The target was the J domain of the uncharacterized J domain-containing protein C3E7.11c from Schizosaccharomyces pombe.

Target sequence: DYYDILNISVDADGDTIKKSYRRLAILYHPDKNRENPEAAREKFQKLAEAYQVLSDPKLREKYDKLG

Starting antibody Fv, numbered sequentially along each chain: VH: EVQLQESGPGLVKPSETLSLTCTVSGDSVTAISWNWIRQPPGRALEWMGYIRNDGVTRYSLSLRSRITISRDTSKNQYSLRLSSVTAADTAMYYCALEDLLLTALDYWGQGTTVTVSS VL: DIVLTQSPSSLSASVGDRVTITCRASESIDDDDDYVIHWFQQKPGKAPKLLIYLYSILGSGVPSRFSGSGSGTDFTLTISSLQPEDFATYYCQQDNGKIYTFGQGTKLEIK

This is the structural model for those sequences.
Amino acid sequence: DYYDILNISVDADGDTIKKSYRRLAILYHPDKNRENPEAAREKFQKLAEAYQVLSDPKLREKYDKLG
Amino acid sequence: EVQLQESGPGLVKPSETLSLTCTVSGDSVTAISWNWIRQPPGRALEWMGYIRNDGVTRYSLSLRSRITISRDTSKNQYSLRLSSVTAADTAMYYCALEDLLLTALDYWGQGTTVTVSS
Amino acid sequence: DIVLTQSPSSLSASVGDRVTITCRASESIDDDDDYVIHWFQQKPGKAPKLLIYLYSILGSGVPSRFSGSGSGTDFTLTISSLQPEDFATYYCQQDNGKIYTFGQGTKLEIK
């Protein structure tokens, strides 16, 4: 669930989505996760996917309808 | 590869409205905000405002009473209107896009000069 | 309103020098986790180019001699060994999740 991946409510607005993405992206940046870079990269990819969908109103509407 | 091009009149009379359009081209445009920045000759960059993907606009405090930014998604364009211009509005005007994943202004037009003639 | 003050406003340096530019945010900043600093390089007659985003991450194609750091209200841009192509004006820019502000710029000139 993209909302869970970004640690935000289903009612989150664009500002909240961007803020959460930035915080999590910094945490999972490859330079800051040397002990397990493959796991960090996977988490970052999932963050990016969630953010791409939820930050676009049309893609978010489609995602929410899949229920 | 994303390309931005500003267009509009280079000369505007005092008290009239400055109007510019930014045309965005290229594949896979992944922008979350659509910005205007200006730079008076020899001076610092000044962020003017943006419109977001969700339609929300935000404007700098100093310009809020005179500025409108709007977007035409069917033409992949967005525009700037600045009313009641004076000589202080003479500047290079840039359009710029905030990249989705960087959350930073990574795409810039080359700029267009607007002179407000006194 | 957040005001960004860069220091110095201008400086002269030689190729090979280590250069440090600072950016300080005003006391109007309310949340320490809610905003970030980006850095831009601008050469005469050109549009600005993103240099560093999220205060410490290099933009695409940016040489490793550039680095960014800082926290709270104090941020720095460092060029470890100045090259001829680095003479430019540098701007910091804040993004508090809502509005953006640029610093007044630091002009880096050849000595």

All structures here were modeled, and every effect on binding is a prediction drawn from them, not a measurement.

## Variant 1: VH 58, 98 and 100 with VL 97

The starting design received asparagine in place of VH Arg58, tyrosine in place of VH Glu98, arginine in place of VH Leu100 and proline in place of VL Gly97. VH Arg58 and Glu98 had formed salt bridges with target Asp15 and Lys18, respectively. VH Leu100 had rested against target Tyr51 and Gln52, while VL Gly97 only grazed target Asp15 and Arg22.

Predicted affinity fell, and the starting design remained the running best. VH Tyr98 hydrogen-bonded to target Lys18 and Arg22, and VH Arg100 to target Ser55. However, both salt bridges disappeared, as did another between VH Arg52 and target Asp15. The new hydrogen bonds probably could not repay the lost charge pairs, though no replacement was tested alone.

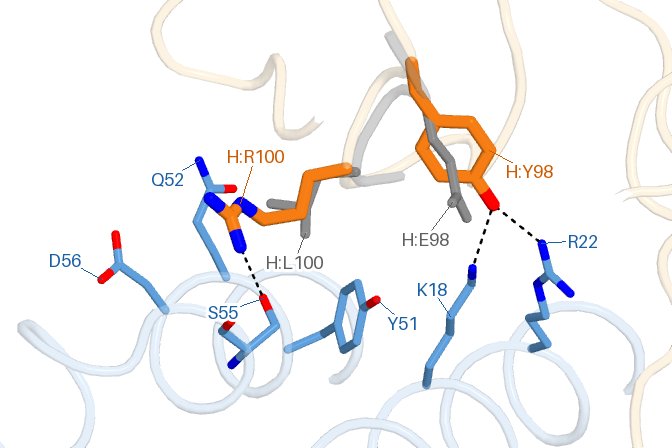
Arginine in place of VH Leu100 and tyrosine in place of VH Glu98 near target Lys18, Arg22, Tyr51, Gln52 and Ser55, with old side chains gray, new ones orange and target residues blue. In every panel, a dashed line is a polar contact in that particular model; the text goes by what most predictions agree on, which may be fewer bonds.

## Variant 2: VH 54

Methionine went in place of VH Asp54, a CDR-H2 residue that just brushed target Gly14 and Pro57.

The replacement was predicted to be neutral and was dropped. Methionine lay against target Pro57, while VL Tyr100 lost its hydrogen bond to target Lys18. Both changes may have been minor, or they may have canceled.

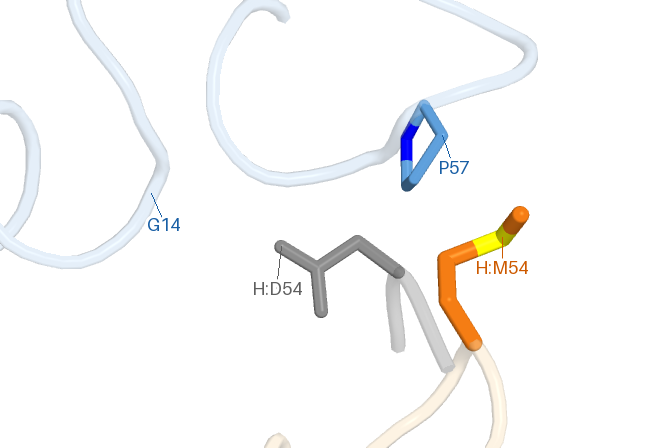
Methionine in place of VH Asp54, with target Gly14 and Pro57.

## Variant 3: VL 55

Tryptophan was tried in place of VL Tyr55, which leaned on target Ile26 from CDR-L2.

The score hardly moved, so tyrosine stayed. The larger ring met the same isoleucine and found no new partner.

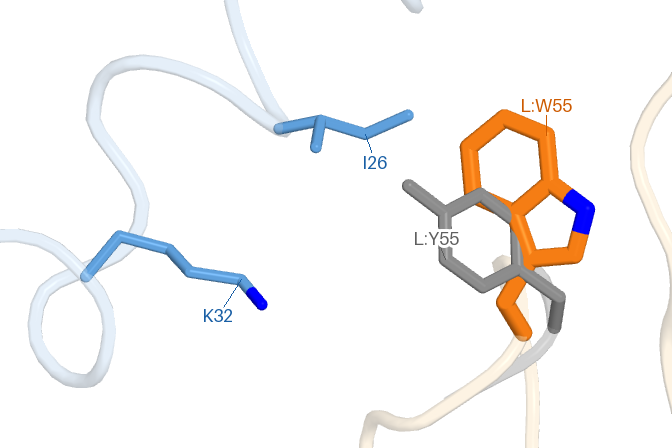
Tryptophan in place of VL Tyr55, with target Ile26 and Lys32.

## Variant 4: VL 57

Phenylalanine was put in place of VL Ile57, whose CDR-L2 side chain touched target His29.

This variant was superior by the score and became the running best. The ring kept the contact with target His29 and extended to Ile26, Asp31 and Lys32. A broad, flat side chain likely covered this patch more fully than the compact isoleucine.

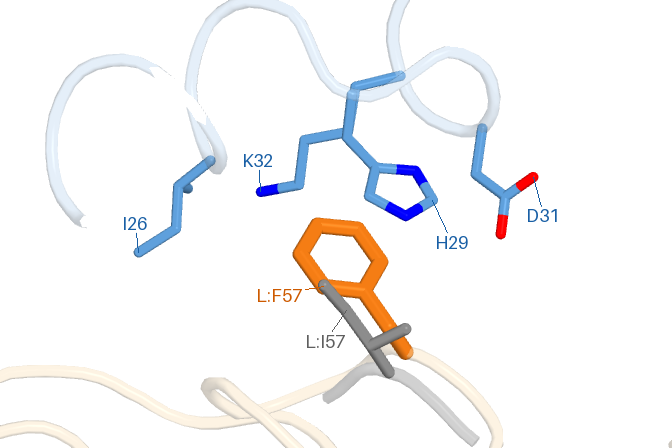
Phenylalanine in place of VL Ile57, with target Ile26, His29, Asp31 and Lys32.

## Variant 5: VL 57

Leucine went in place of the new VL Phe57, which spanned target Ile26, His29, Asp31 and Lys32.

Predicted affinity dropped, and phenylalanine was retained. Leucine reached only target His29 and Lys32, and contacts elsewhere were both gained and lost. As with isoleucine, the smaller coverage suggested that greasiness alone could not match the ring.

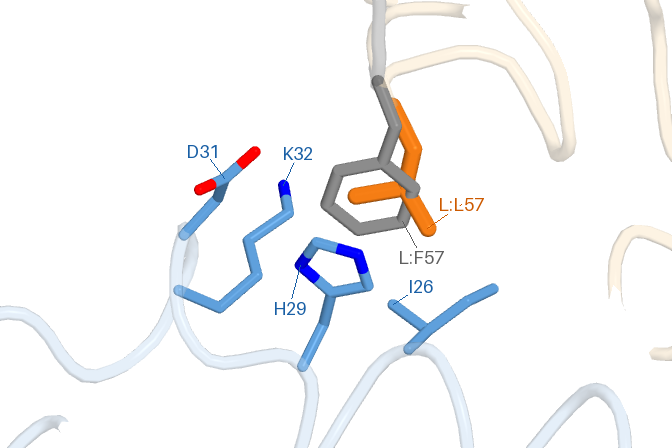
Leucine in place of VL Phe57, with target Ile26, His29, Asp31 and Lys32.

## Variant 6: VH 32

Arginine was introduced in place of VH Ile32, a CDR-H1 residue in only faint contact with target Tyr51 and Ser55.

The replacement was predicted to be beneficial and joined VL Phe57 in the running best. Arginine hydrogen-bonded to the backbone of target Gly14 and lay along Lys18. VH Asn53 also gained a hydrogen bond to the backbone of target Ser55, although VL Tyr53 and Tyr100 lost theirs to the target. The long side chain's reach apparently outweighed both those losses and the nearby positive charge of target Lys18.

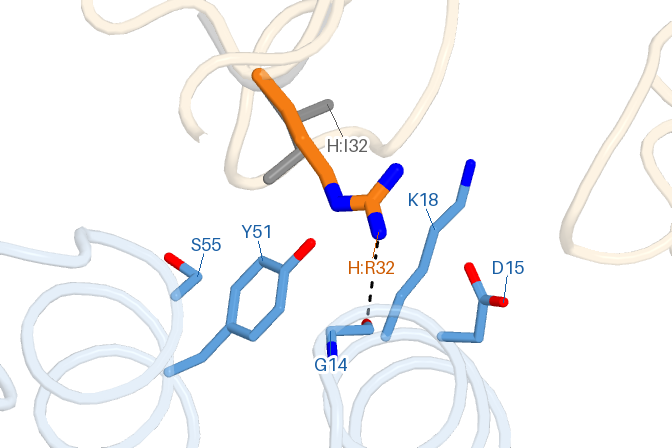
Arginine in place of VH Ile32, with target Gly14, Asp15, Lys18, Tyr51 and Ser55.

## Variant 7: VH 32, 53 and 98 with VL 54

This variant had tryptophan in place of both VH Arg32 and VH Asn53, glutamine in place of VH Glu98 and serine in place of VL Leu54. VH Arg32 and Asn53 had hydrogen-bonded to the target backbone, VH Glu98 had paired with target Lys18, and VL Leu54 had covered target Arg22 and Ile26.

It was far inferior by the score and was discarded. The complex could not be modeled reliably, leaving no new contacts to interpret. Added bulk, lost charge and a smaller nonpolar surface were all plausible causes.

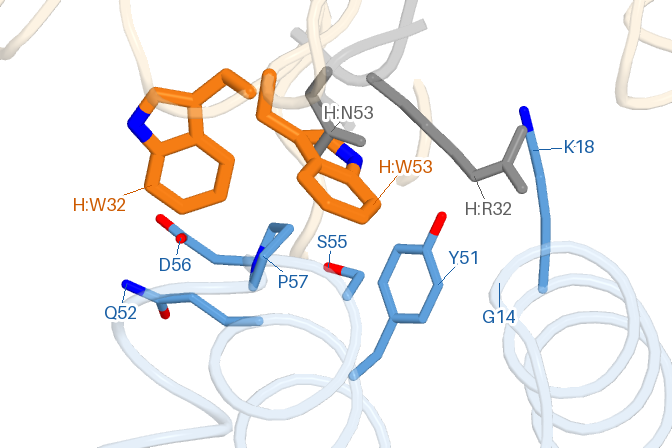
Tryptophan in place of VH Asn53 and VH Arg32, with target Gly14, Lys18, Tyr51, Ser55 and Pro57.

## Variant 8: VL 35

Isoleucine went in place of VL Tyr35, a CDR-L1 residue with no lasting contact to the target.

Predicted affinity held level, and the replacement was not kept. Isoleucine did not engage the target either.

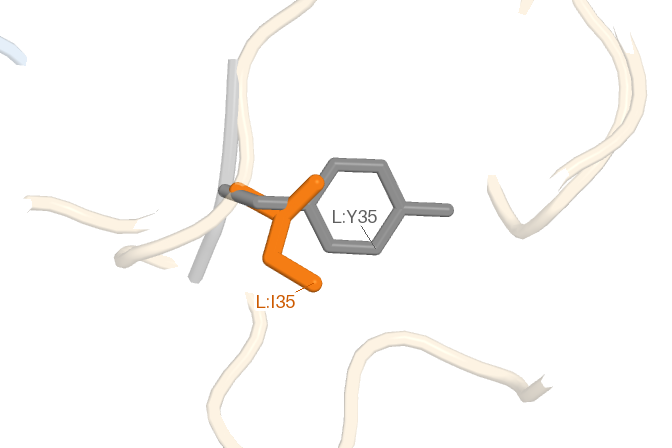
Isoleucine in place of VL Tyr35, with no target residue near enough to draw.

## Variant 9: VH 31

Arginine was tried in place of VH Ala31 in CDR-H1, which had no stable partner on the target.

The effect was predicted to be neutral, so alanine remained. Unlike its neighbor VH Arg32, this arginine found nothing to hold, suggesting that placement mattered more than added positive charge.

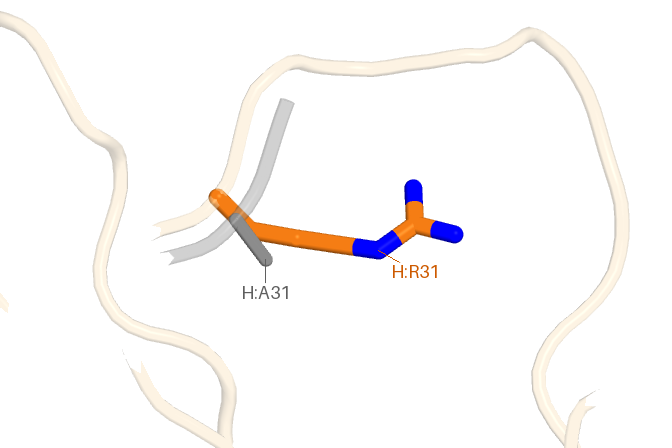
Arginine in place of VH Ala31, with no target residue in drawing range.

## Variant 10: VL 55

Phenylalanine in place of VL Tyr55 removed the hydroxyl from the ring that sat against target Ile26.

The variant was about even with the running best by the score and was set aside. The contact with target Ile26 persisted, so the hydroxyl seemed dispensable.

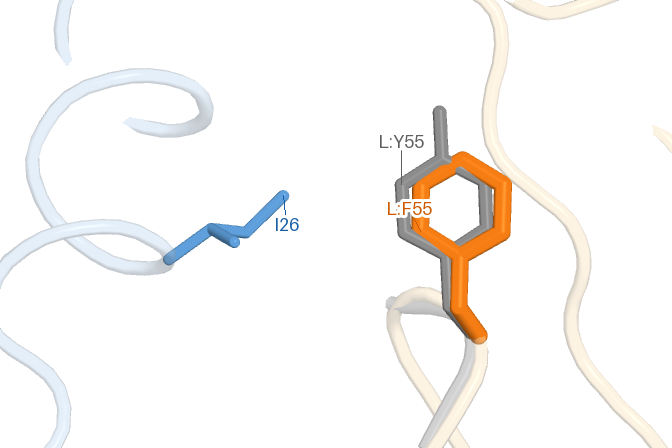
Phenylalanine in place of VL Tyr55, with target Ile26.

## Variant 11: VH 57 with VL 29, 54 and 57

The replacements were isoleucine in place of VH Thr57, valine in place of VL Ile29, tryptophan in place of VL Leu54 and isoleucine in place of VL Phe57. The first two positions had no persistent target contact. VL Leu54 had touched target Arg22 and Ile26, and VL Phe57 had touched target Ile26, His29 and Lys32.

Predicted affinity rose, and all four replacements entered the running best. VL Trp54 spread across target Tyr21, Arg22, Ala25, Ile26, His29 and Phe44, a largely aromatic and nonpolar surface well suited to an indole ring. VL Ile57 met only target His29, VL Ser56 gained a hydrogen bond to target Lys32, and VL Tyr55 eased away from target Ile26. VH Ile57 and VL Val29 stayed clear of the target. Tryptophan was the likeliest contributor and may have compensated for the lost phenylalanine, but its effect was not isolated.

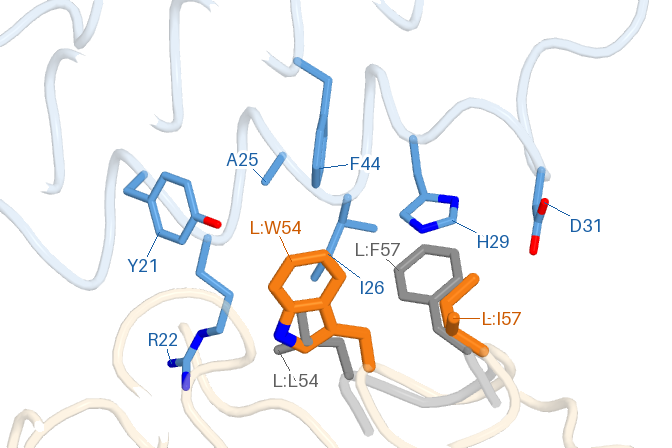
Tryptophan in place of VL Leu54 and isoleucine in place of VL Phe57, with target Tyr21, Arg22, Ala25, Ile26, His29 and Phe44.

## Variant 12: VL 55

Histidine went in place of VL Tyr55, which by now only skimmed target Ile26.

The replacement was predicted to be neutral and was left out. Histidine made no lasting contact. Together with tryptophan and phenylalanine, it pointed to a tolerant position at the rim of the interface.

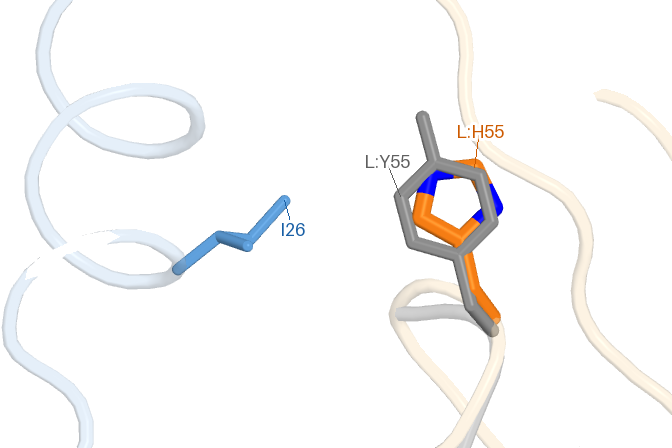
Histidine in place of VL Tyr55, with target Ile26.

## Variant 13: VL 100

Glutamate was put in place of VL Tyr100, a CDR-L3 residue in slight contact with target Lys18.

Predicted affinity was essentially unchanged, and tyrosine stayed. No salt bridge formed, and VH Thr103 lost contact with target Tyr51. An opposite charge in the vicinity was evidently not enough to create a pair.

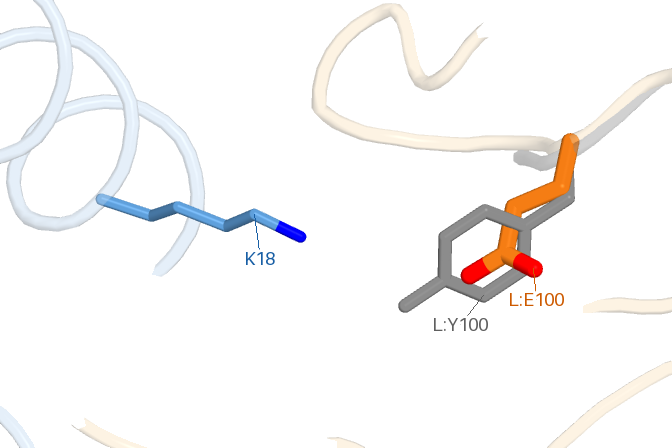
Glutamate in place of VL Tyr100, with target Lys18.

## Variant 14: VL 34

Asparagine went in place of VL Asp34 in CDR-L1, which had a salt bridge to target Arg23 and a backbone hydrogen bond to target Arg22.

The score showed no clear difference, so aspartate was kept. Asparagine preserved the backbone bond, rested on target Lys19 and hydrogen-bonded to that residue's backbone. These contacts may have offset the missing salt bridge.

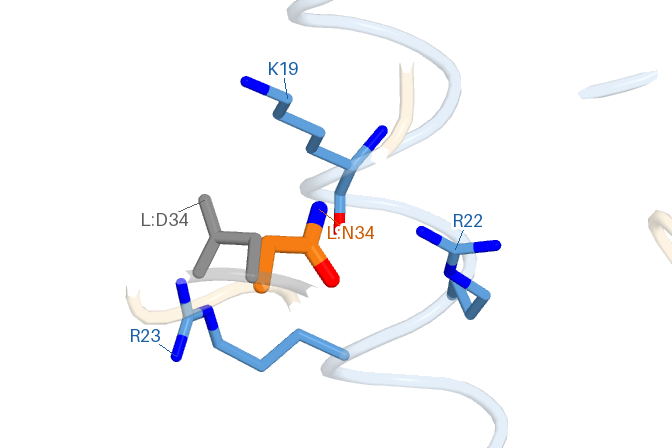
Asparagine in place of VL Asp34, with target Lys19, Arg22 and Arg23.

## Variant 15: VH 100

Valine was tried in place of VH Leu100, which lay against target Tyr51 and Gln52 from CDR-H3.

This was predicted to be neutral and was not carried forward. The shorter side chain still reached target Tyr51, so the lost contact with Gln52 probably mattered little.

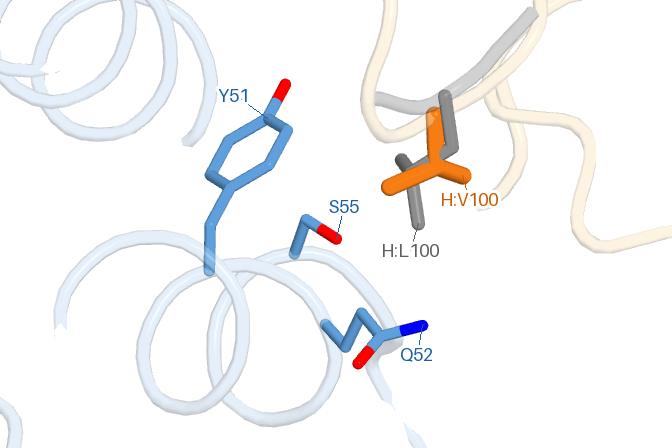
Valine in place of VH Leu100, with target Tyr51, Gln52 and Ser55.

## Variant 16: VH 52 with VL 34, 54 and 98

This variant carried lysine in place of VH Arg52, tryptophan in place of VL Asp34, glutamine in place of VL Trp54 and tyrosine in place of VL Lys98. VH Arg52 had touched target Gly14 and paired with Asp15, which VL Lys98 also contacted. VL Asp34 had bonded to target Arg22 and Arg23, and VL Trp54 had covered the surface from target Tyr21 to Phe44.

Predicted affinity fell sharply, and the running best stood. VH Lys52 kept the salt bridge, but VL Gln54 reached only target Arg22 and Ile26, and VL Trp34 and Tyr98 made glancing contacts. VH Arg32 traded its hydrogen bonds to target Gly14 and Tyr51 for a salt bridge with Asp15. Losing the indole's coverage likely hurt, though the other replacements could have shared the cost.

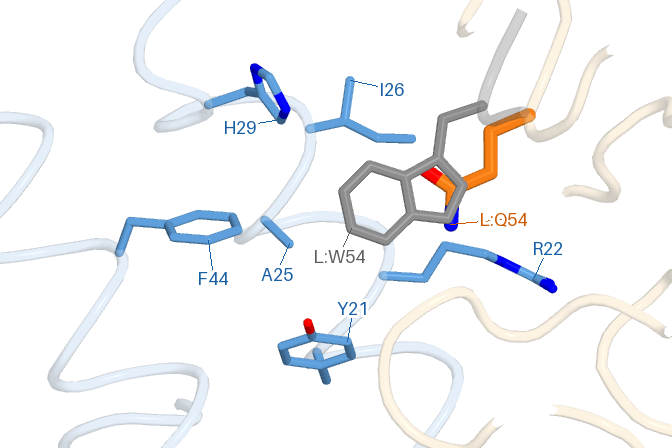
Glutamine in place of VL Trp54, with target Tyr21, Arg22, Ala25, Ile26, His29 and Phe44.

## Variant 17: VH 98, 101 and 103 with VL 57

CDR-H3 received aspartate in place of VH Glu98, tyrosine in place of VH Leu101 and valine in place of VH Thr103, alongside threonine in place of VL Ile57. VH Glu98 had paired with target Lys18. VH Leu101 had a backbone hydrogen bond to target Tyr21 and touched Ala48 and Gln52. VH Thr103 had sat against target Lys18, Tyr21 and Tyr51, and VL Ile57 against target His29.

The combination was predicted to be strongly deleterious and was rejected. VH Asp98 formed no salt bridge, perhaps because it was too short. VH Tyr101 kept only target Ala48, VH Val103 kept only target Tyr21, and VL Thr57 scarcely met the target. VH Arg32 also lost its hold on target Gly14 and Lys18. The center of the interface appeared to loosen, with no single replacement identifiable as the cause.

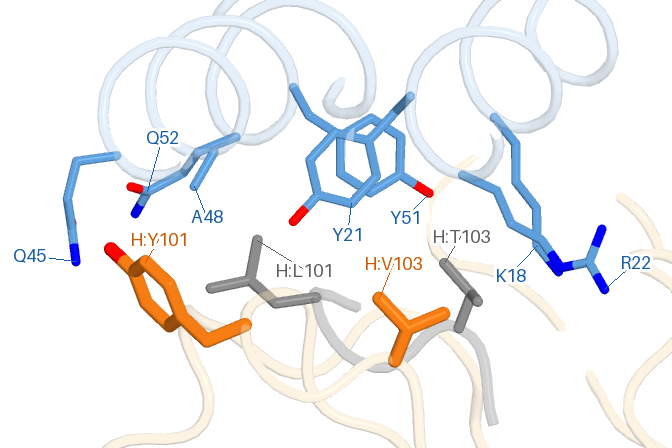
Tyrosine in place of VH Leu101 and valine in place of VH Thr103, with target Lys18, Tyr21, Ala48, Tyr51 and Gln52.

## The overall best design

Variant 11 was the overall best, far superior to the start by the score and with a confidently modeled interface. It differed from the start by VH Arg32, VH Ile57, VL Val29 and VL Trp54, since VL position 57 had returned to isoleucine.

Final sequence: VH: EVQLQESGPGLVKPSETLSLTCTVSGDSVTARSWNWIRQPPGRALEWMGYIRNDGVIRYSLSLRSRITISRDTSKNQYSLRLSSVTAADTAMYYCALEDLLLTALDYWGQGTTVTVSS VL: DIVLTQSPSSLSASVGDRVTITCRASESVDDDDDYVIHWFQQKPGKAPKLLIYWYSILGSGVPSRFSGSGSGTDFTLTISSLQPEDFATYYCQQDNGKIYTFGQGTKLEIK

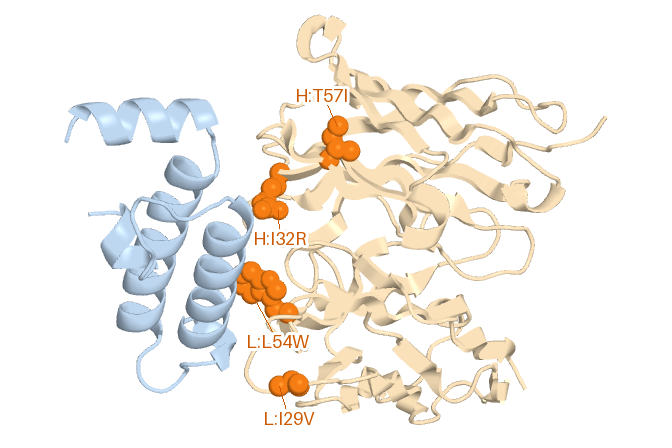
The whole final complex, with the target pale blue, the binder pale orange and side chains that differ from the start as orange spheres.

## What the target wanted from a binder

The predictions favored a large aromatic side chain in CDR-L2 over the target surface around Ile26 and His29. Phenylalanine at VL 57 helped on its own, while the best design used tryptophan at VL 54, reaching target Tyr21 and Phe44 as well. They also favored arginine at VH 32, long enough to hydrogen-bond to the backbone of target Gly14.

The best model matched the target's charges, with VH Arg52 and Arg58 at target Asp15, VH Glu98 at target Lys18, and VL Asp95 at target Lys18 and Arg22. VH Leu101 and Thr103 fitted around target Tyr21, and either leucine or valine at VH 100 served against target Tyr51. VL 34 accepted aspartate or asparagine, while the replacements at VH 31 and 54 and VL 35, 55 and 100 made little predicted difference.

The predictions argued against removing or shortening VH Glu98, putting a smaller polar residue at VL 54, or reshaping several CDR-H3 contacts at once, although these warnings all came from combined replacements. Extra bulk or charge that found no new partner on the target brought no predicted gain.